Q: The target is a restriction endonuclease from Subdoligranulum sp. APC924/74: MQNKLAAVDAMDGHEFEYFCAELLKENGFVNVEVTQASGDFGVDVLAEKDGVTYAVQCKCYSDKVGNHAVQEATSGAQYYHRMVAVVLTNSTFTPAAIETAQKTNVLLWDREKLKEMMA

The starting nanobody, numbered sequentially along its chain, is: QVQLQESGGGLVQAGDSLRLSCTTSGSSISDYTLGWFRQAPGEEREFGASIQTDGLTIYADSVKGRFTISRDNAKNTVYLQMNSLKAEDTAVYYCAALDLRVPGPGSEYAYWGQGTQVTVSS

Predicted structure:
Amino acid sequence: MQNKLAAVDAMDGHEFEYFCAELLKENGFVNVEVTQASGDFGVDVLAEKDGVTYAVQCKCYSDKVGNHAVQEATSGAQYYHRMVAVVLTNSTFTPAAIETAQKTNVLLWDREKLKEMMA
Amino acid sequence: QVQLQESGGGLVQAGDSLRLSCTTSGSSISDYTLGWFRQAPGEEREFGASIQTDGLTIYADSVKGRFTISRDNAKNTVYLQMNSLKAEDTAVYYCAALDLRVPGPGSEYAYWGQGTQVTVSS
């Protein structure tokens, strides 16, 4: 696990988006799609599982993920007509991001959740 | 809390149609995404169809075009119309409910019925 996590931490944003897409497929998600860079602001991956649709913002950071990622995920879920907005990161979240996600019903998948999905 | 009860299962022949019903008690279904799942012996439970609170539907590829999910909020009932049934449709069919307003990992179906057997014979 630690060797796999070190490889993830070394990824750039583009690599991490594709890694997240493959990770979702391995976890039973279907119709997984990485959004095109041009014109696809707000979220990076679209997916479905058990009849629920997701918009996923992927952040590969050394520092904590802030409130802007949560706002981007919310906006992207609305734009793509998805039922659930998610921020998925190799890191952790700031207290402000956590508060905003709770109030806007955004799922925050941090490093511990990432490790669970990689197991 | 919501309690779910499936009905309408049975033994039919390939090519037949069958309509499953799932009634709820304890809460109105108007606030829930409803789904139908199925499980064949020795296999993992498989998603079949879902219907959102606004009526939008999603189908697994294996049933698309043959199955139709619908809801009647006034009767607290969700239906699965199954047409052109095949032997591979043989399974226990489960109704499930999801409330996306629940904080945290609320994207998982939390409430399940006990299932109804559908057997498609040759």
């Amino acid at each position: 696990m630690q060797n796999k996590l070190a490889a993830v931490d070394a990824m750039d944003g583009h690599e991490f988006e594709y890694f997240c897409a493959e990770l979702l497929k391995e976890n039973g998600f279907v119709n997984v799609e990485v959004t095109q860079a041009s014109g696809d602001f707000g979220v990076d991956v679209l997916a479905e599982k058990d009849g629920v649709t997701y918009a996923v913002q992927c952040k590969c950071y050394s520092d904590k993920v802030g409130n802007h990622a949560v706002q981007e995920a919310t906006s992207g879920a609305q734009y793509y007509h998805r039922m659930v907005a998610v921020v998925l990161t190799n890191s952790t979240f700031t207290p402000a991001a956590i508060e905003t996600a709770q109030k806007t019903n955004v799922l925050l998948w941090d490093r511990e959740k990432l490790k669970e999905m990689m197991a | 809390q919501v309690q779910l009860q499936e009905s309408g299962g049975g033994l039919v022949q390939a090519g037949d149609s069958l309509r499953l019903s799932c009634t709820t008690s304890g809460s109105s279904i108007s606030d829930y995404t409803l789904g139908w799942f199925r499980q064949a012996p020795g296999e993992e439970r498989e998603f079949g169809a879902s219907i959102q609170t606004d009526g939008l539907t999603i189908y697994a590829d294996s049933v698309k075009g043959r199955f139709t999910i619908s809801r009647d909020n006034a009767k607290n009932t969700v239906y699965l119309q199954m047409n052109s049934l095949k032997a591979e449709d043989t399974a226990v069919y489960y109704c499930a409910a999801l409330d996306l307003r629940v904080p945290g990992p609320g994207s998982e179906y939390a409430y399940w019925g006990q299932g109804t057997q559908v057997t498609v014979s040759s």

A: Every structure and every change in binding here is a prediction, not a measurement.

Q: What do p.Gln52Tyr, p.Asp54Asn and p.Tyr109Phe do to this first parent?

A: They bring a large predicted loss. In the parent, CDR2's Gln52 rests against target Met83, Asp54 has no stable contact, and CDR3's Tyr109 lies against target Asp50 and hydrogen-bonds to its backbone. The mutant cannot be placed reliably, so its contacts offer no explanation.

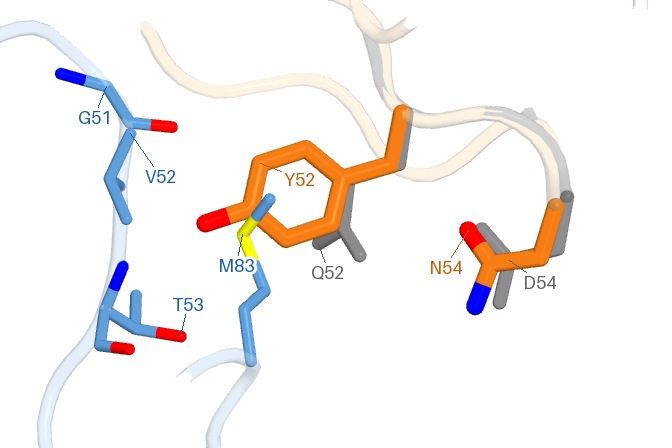
Edits p.Gln52Tyr and p.Asp54Asn on the parent's pose near target Gly51 and Met83, with old side chains gray, new ones orange and target residues blue. Throughout, dashed lines are the polar contacts of just the one model drawn; only those that persist from model to model count as bonds in the text.

Q: What about p.Ser50Asn, p.Ser107Val and p.Tyr109Arg?

A: This mutant ranks far lower. The parent's Ser50, Ser107 and Tyr109 hydrogen-bond to the target's Gly51 backbone, Tyr54 and Asp50 backbone, respectively. Disturbing these together may be why no dependable binding mode emerges.

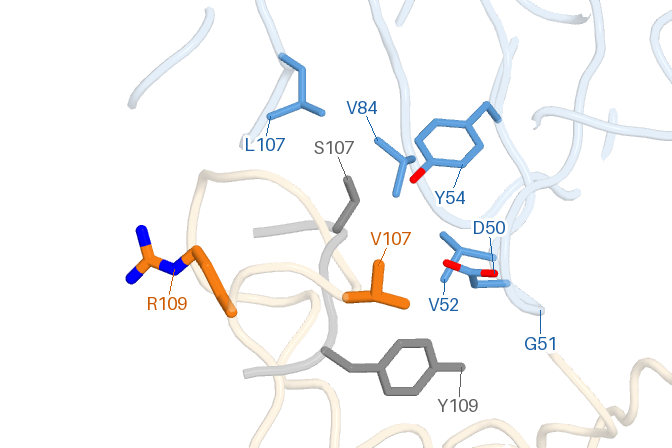
Edits p.Ser107Val and p.Tyr109Arg on the parent's pose, near target Asp50, Val52 and Tyr54.

Q: And p.Gln52Arg, p.Ser107Gly and p.Tyr109Lys?

A: Predicted affinity is lower. The nanobody sits differently, with Arg52 bonding to the backbone of target Thr104 instead of lying on Met83. Gly107 lacks the hydroxyl that bonds to target Tyr54, and Lys109 keeps none of the tyrosine's hold on target Asp50.

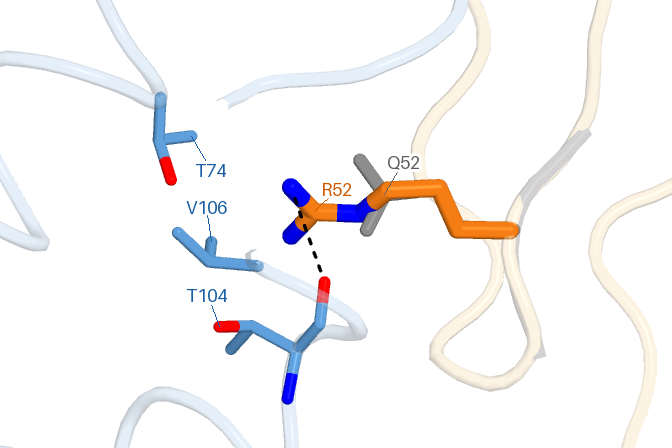
Edit p.Gln52Arg near target Thr104, with the parent laid onto the new pose.

Q: How do p.Val102Lys, p.Pro103His and p.Ser107Arg fare in CDR3?

A: The mutant is predicted to bind more weakly. Binder positions 102 and 103 start with little or no contact; now Lys102 grazes target Asn105 and His103 bonds to the backbone of target Gln102. Arg107 trades target Tyr54 for Asn105 and Leu107. New hydrogen bonds evidently need not add up to a gain.

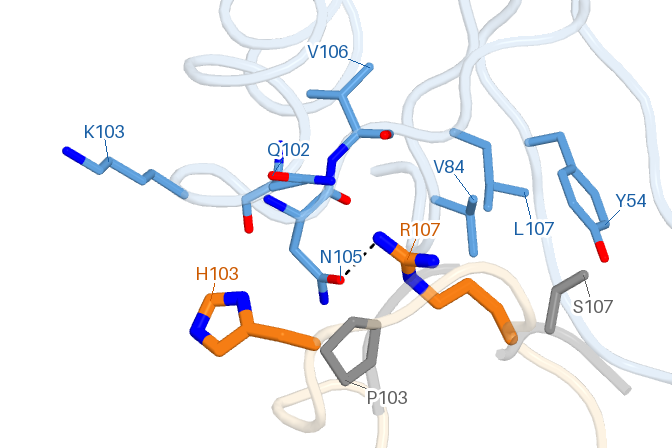
Edits p.Ser107Arg and p.Pro103His among target Tyr54, Gln102, Asn105 and Leu107.

Q: What comes of p.Asp54Asn, p.Pro105Ala and p.Tyr109Phe?

A: A large predicted loss, with no trustworthy pose. The parent's Pro105 only brushes target Leu107, while Phe109 would lack the hydroxyl that bonds to target Asp50. The edits at 54 and 109 also appear in the first mutant, but neither mutant separates them.

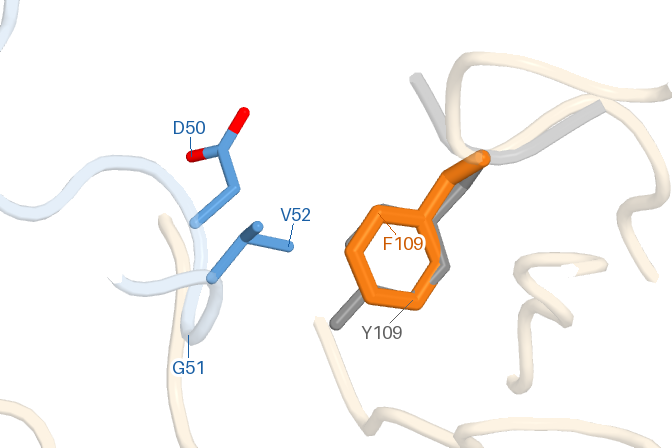
Edit p.Tyr109Phe on the parent's pose, beside target Asp50, Gly51 and Val52.

Q: What does p.Gln52Asn do alone?

A: It ranks lower. The shorter amide still lies against target Met83, but the nanobody shifts. Its Leu100 moves from target Met83 to Val84, its Leu98 meets target Val52, and its Gly104 backbone bonds to target Lys113. These contacts do not clearly explain the loss.

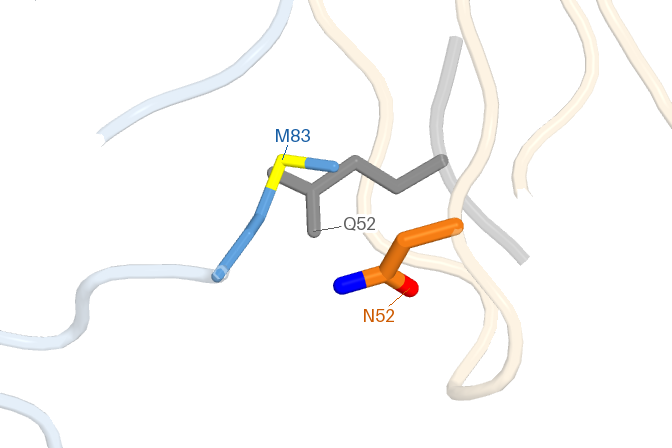
Edit p.Gln52Asn beside target Met83.

Q: And p.Arg101Tyr, p.Pro103Asn and p.Gly104Met?

A: Together they give a predicted loss. All the old residues merely skim the target. Tyr101 now leans on target Asn105, Asn103 grazes target Leu107, and Met104 finds no lasting partner. Binder Leu98 and Tyr109 gain target Val52, but Leu100 leaves target Met83, which may offset that.

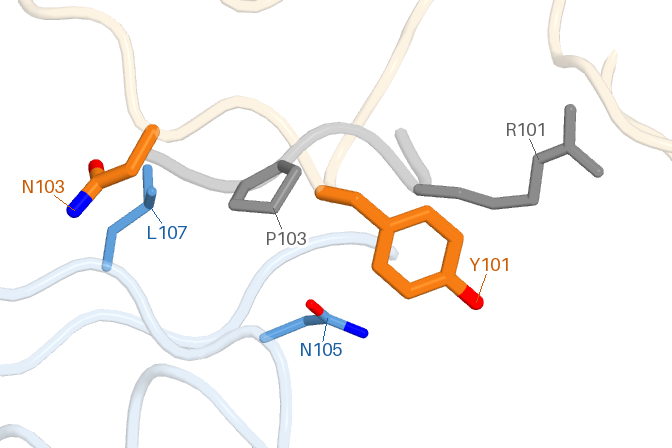
Edits p.Pro103Asn and p.Arg101Tyr near target Asn105 and Leu107.

Q: What happens with p.Tyr32Leu, p.Thr53Ser and p.Tyr109Lys?

A: Binding is predicted to be weaker. Position 32 stays out of contact, Ser53 gains a hydrogen bond to target Asn105, and Lys109 loses target Asp50. Both mutants carrying Lys109 dock differently, suggesting that the aromatic ring helps set the pose.

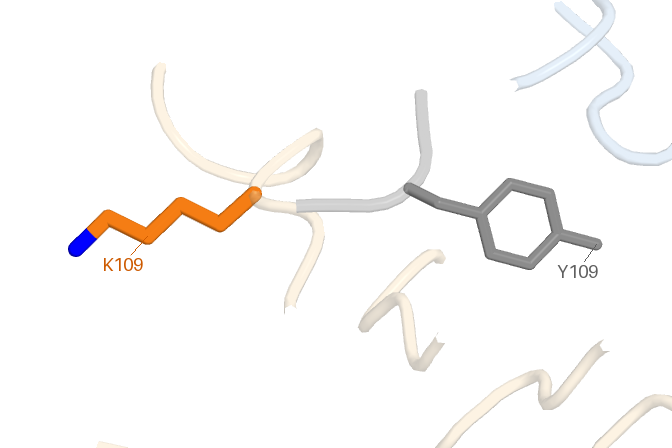
Edit p.Tyr109Lys, with the parent laid onto the new pose and no target residue near enough to draw.

Q: How about p.Gln52Arg by itself?

A: Predicted affinity is lower. Arginine lies against target Met83 as glutamine does, and binder Leu98 and Tyr109 pick up target Val52, so the contacts leave the loss unexplained.

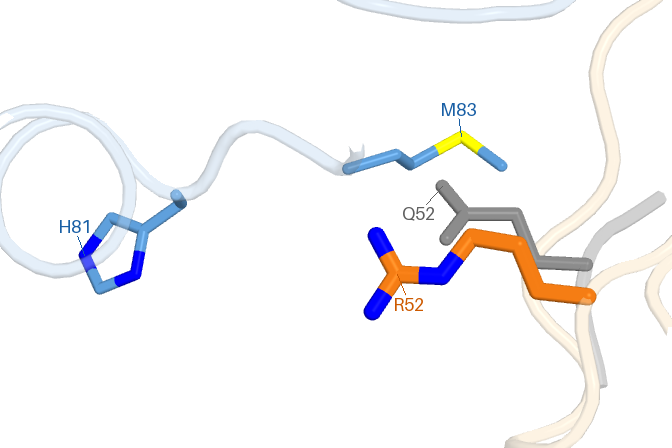
Edit p.Gln52Arg beside target His81 and Met83.

Q: What about p.Thr33Val, p.Gln52Asn and p.Ile58Asn?

A: This mutant ranks higher and becomes the parent. In a shifted pose, Asn52 keeps contact with target Met83 and hydrogen-bonds to its backbone. Where Ile58 simply rests on target Gly51, Asn58 bonds to that backbone and to target Glu48. Val33, like the threonine, makes only light contact. Binder Leu56 now covers target Met83, while Leu100 moves to target Val84 and Asn105.

Short amides plausibly suit these exposed backbone groups. Yet p.Gln52Asn alone ranks lower, so the gain needs one or both companion edits.

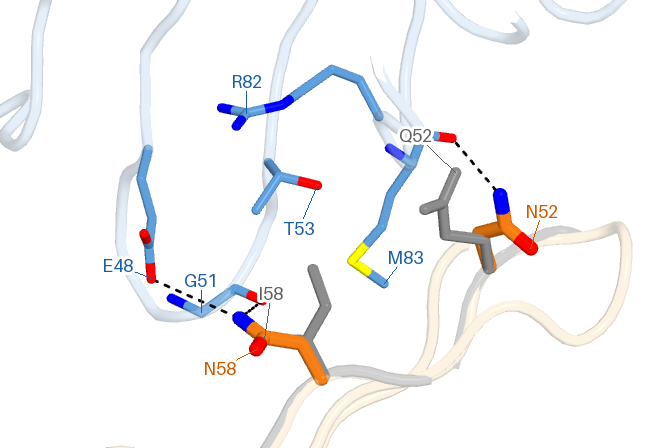
Edits p.Ile58Asn and p.Gln52Asn near target Glu48, Gly51 and Met83, with the previous parent laid onto the new pose.

Q: On that parent, what do p.Asn52Gln, p.Leu100Asp and p.Ser107Thr do?

A: Predicted affinity is far lower, and the pose is uncertain. The parent's Asn52 bonds to target Met83, its Ser107 touches target Phe29, and its Leu100 nestles among target Val84, Asn105 and Leu107. Burying a charge in that largely nonpolar patch is probably costly, though the edit is not isolated.

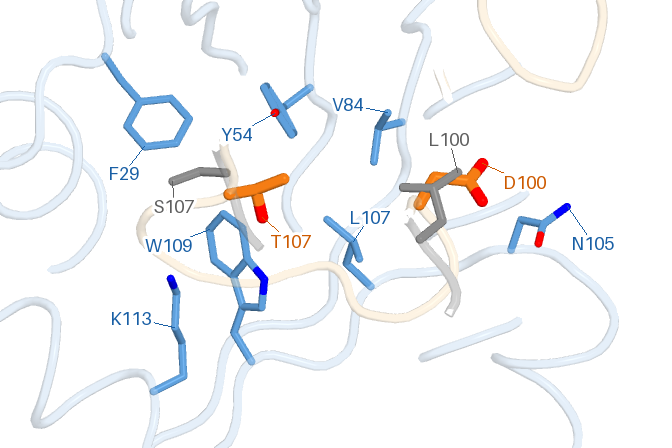
Edits p.Ser107Thr and p.Leu100Asp on the parent's pose, near target Phe29, Val84, Asn105 and Leu107.

Q: And p.Asp31Thr in CDR1?

A: The ranking is essentially unchanged, so the parent stays. Either side chain only skims target Asn105.

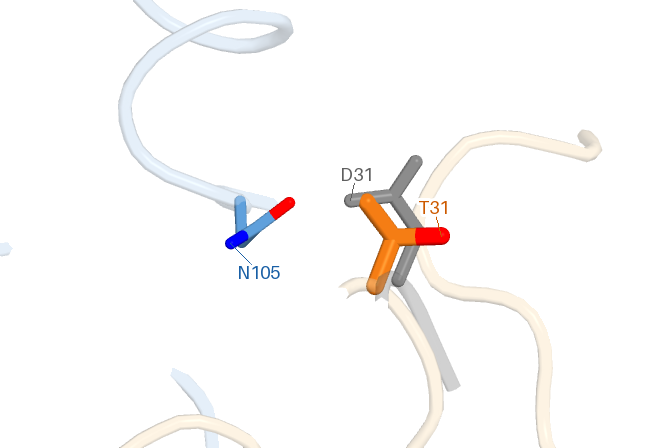
Edit p.Asp31Thr near target Asn105.

Q: What does p.Pro105Ala do alone?

A: It gives a predicted gain and is carried forward. The backbone hydrogen bond at this position switches from target Lys113 to Trp109. Binder Leu98 gains target Val52 and Ser107 bonds to target Lys49, although Glu108 comes near the similarly charged target Asp50. Removing proline's ring frees a backbone NH and may let CDR3 settle better. The same edit appears in an earlier large loss, with other companions and another parent.

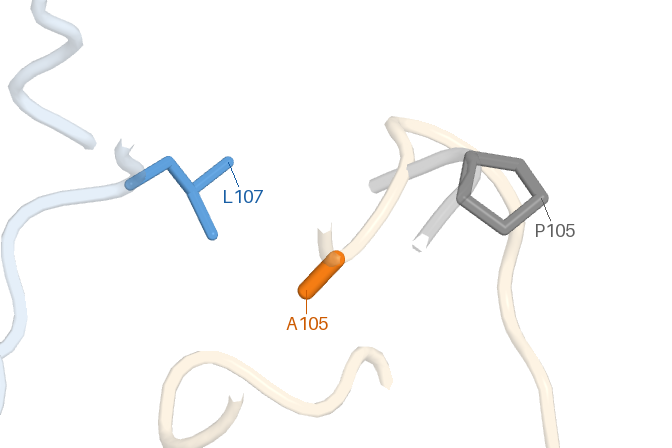
Edit p.Pro105Ala near target Leu107, with the previous parent laid onto the new pose.

Q: How do p.Val33Ile, p.Asn58Val and p.Ser107Asp fare?

A: Predicted affinity is about level, and they are not kept. Ile33 fits more closely against target Val52, Met83 and Val84. Asp107 stays on target Phe29 and Trp109 and adds a salt bridge to target Lys113. However, Val58 swaps the bond to target Gly51 for contact with Met83, Leu98 leaves target Val52, and Glu108 loses its salt bridge to target Lys49. These changes may cancel.

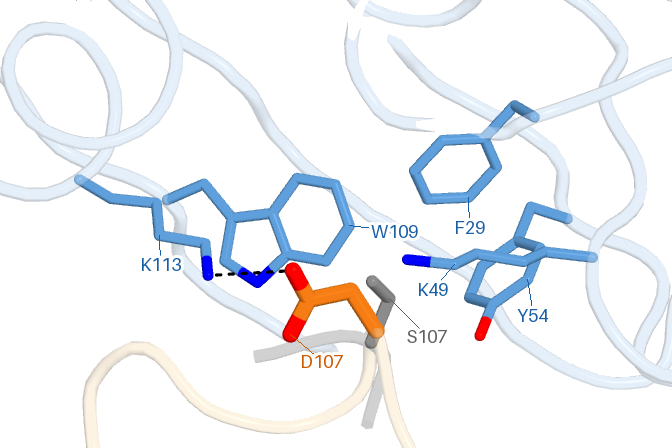
Edit p.Ser107Asp among target Phe29, Lys49, Trp109 and Lys113.

Q: What about p.Tyr109Phe by itself?

A: It ranks about the same, leaving the parent in place. The ring still lies on target Asp50 and Val52, though the hydrogen bond goes and binder Leu98 loses Val52. The hydroxyl therefore seems dispensable here. That casts suspicion on p.Asp54Asn in the earlier losses, although their parent differs.

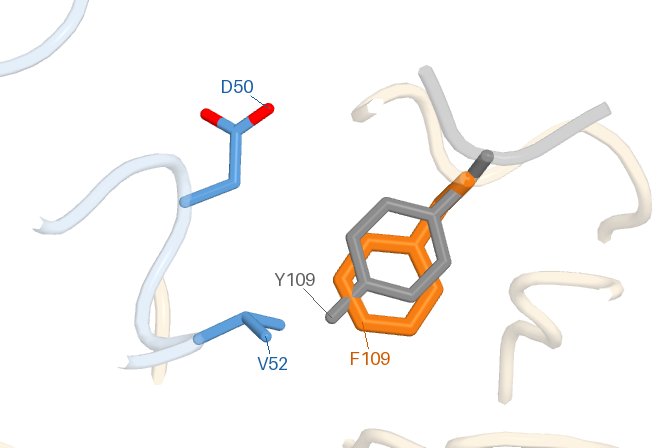
Edit p.Tyr109Phe beside target Asp50 and Val52.

Q: And p.Val33Leu, p.Asn52Tyr and p.Ser107Glu?

A: This mutant is predicted to bind far more weakly. Locally it looks reasonable: Leu33 meets target Val52 and Met83, Tyr52 retains the bond to Met83, and Glu107 forms salt bridges with target Lys49 and Lys113. But binder Leu98, Leu100 and Ala105 lose target Val52, Asn105 and Trp109, respectively. The larger side chains may be displacing CDR3.

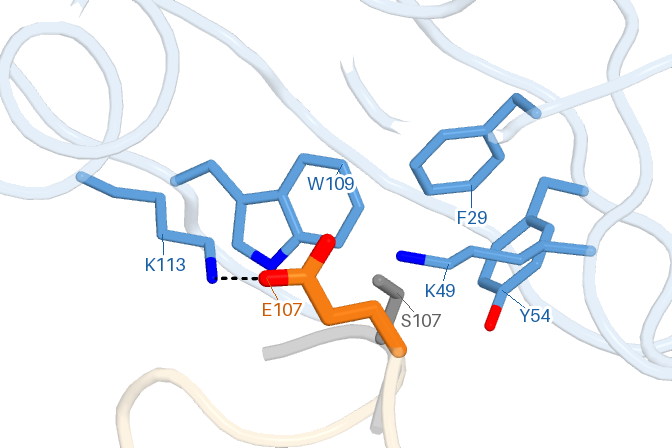
Edit p.Ser107Glu among target Phe29, Lys49, Trp109 and Lys113.

Q: What comes of p.Ser30Leu, p.Asn52Trp and p.Arg101His?

A: The mutant ranks far lower and has no reliable placement. In the parent, Ser30 has no lasting contact and Arg101 only brushes target Gln102 and Asn105, whereas Asn52 bonds to target Met83. Every mutant with an aromatic residue at binder position 52 shows a large predicted loss, hinting at crowding, though each carries other edits.

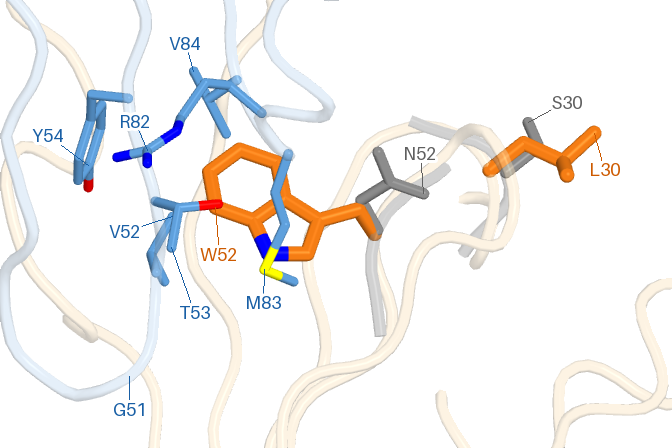
Edits p.Asn52Trp and p.Ser30Leu on the parent's pose, near target Val52, Arg82, Met83 and Val84.

Q: How about p.Ser28Thr, p.Asp31Thr and p.Tyr32Phe?

A: This mutant is predicted to bind more tightly and becomes the parent. Positions 28 and 32 make no stable contact before or after. Asp31, which hydrogen-bonds to target Asn105 in the outgoing parent, gives way to a threonine that only grazes it. The contacts do not explain the gain, and p.Asp31Thr alone is neutral on an earlier parent.

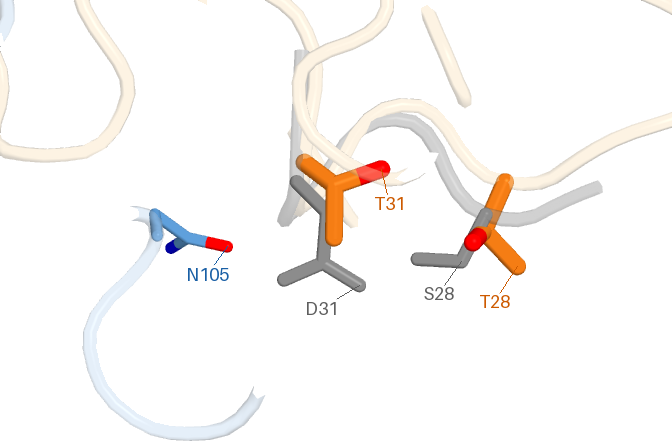
Edits p.Asp31Thr and p.Ser28Thr, shown with target Asn105.

Q: Which design ranks highest overall?

A: That last mutant, which ranks far higher than the start and has a confidently predicted interface. It carries p.Ser28Thr, p.Asp31Thr, p.Tyr32Phe, p.Thr33Val, p.Gln52Asn, p.Ile58Asn and p.Pro105Ala.

Its sequence is: QVQLQESGGGLVQAGDSLRLSCTTSGSTISTFVLGWFRQAPGEEREFGASINTDGLTNYADSVKGRFTISRDNAKNTVYLQMNSLKAEDTAVYYCAALDLRVPGAGSEYAYWGQGTQVTVSS

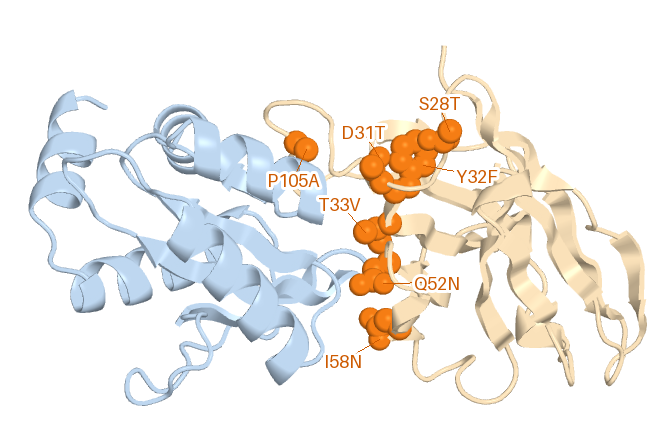
The final complex, with the target pale blue, the binder pale orange and side chains that differ from the start as orange spheres.

Q: What does this target want from a binder?

A: The predictions favor aromatic rings around the target's Asp50–Gly51 loop, supplied by binder Phe37, Phe47 and either tyrosine or phenylalanine at 109. They also favor short polar side chains that reach target backbone: Ser50 and Asn58 for Gly51, and Asn52 for Met83, the asparagines arriving together with Val33.

Leucines provide the nonpolar contact, with binder Leu56 on target His81 to Met83, Leu98 on target Val52, and Leu100 on target Val84, Asn105 and Leu107. Further along CDR3, alanine is preferred to proline at 105, while Ser107 and Glu108 engage target Lys49.

The predictions disfavor arginine at binder position 52. On the weaker evidence of combined edits, they also argue against aromatics at 52, asparagine at 54, aspartate at 100, long charged residues at 107 and positive charge at 109.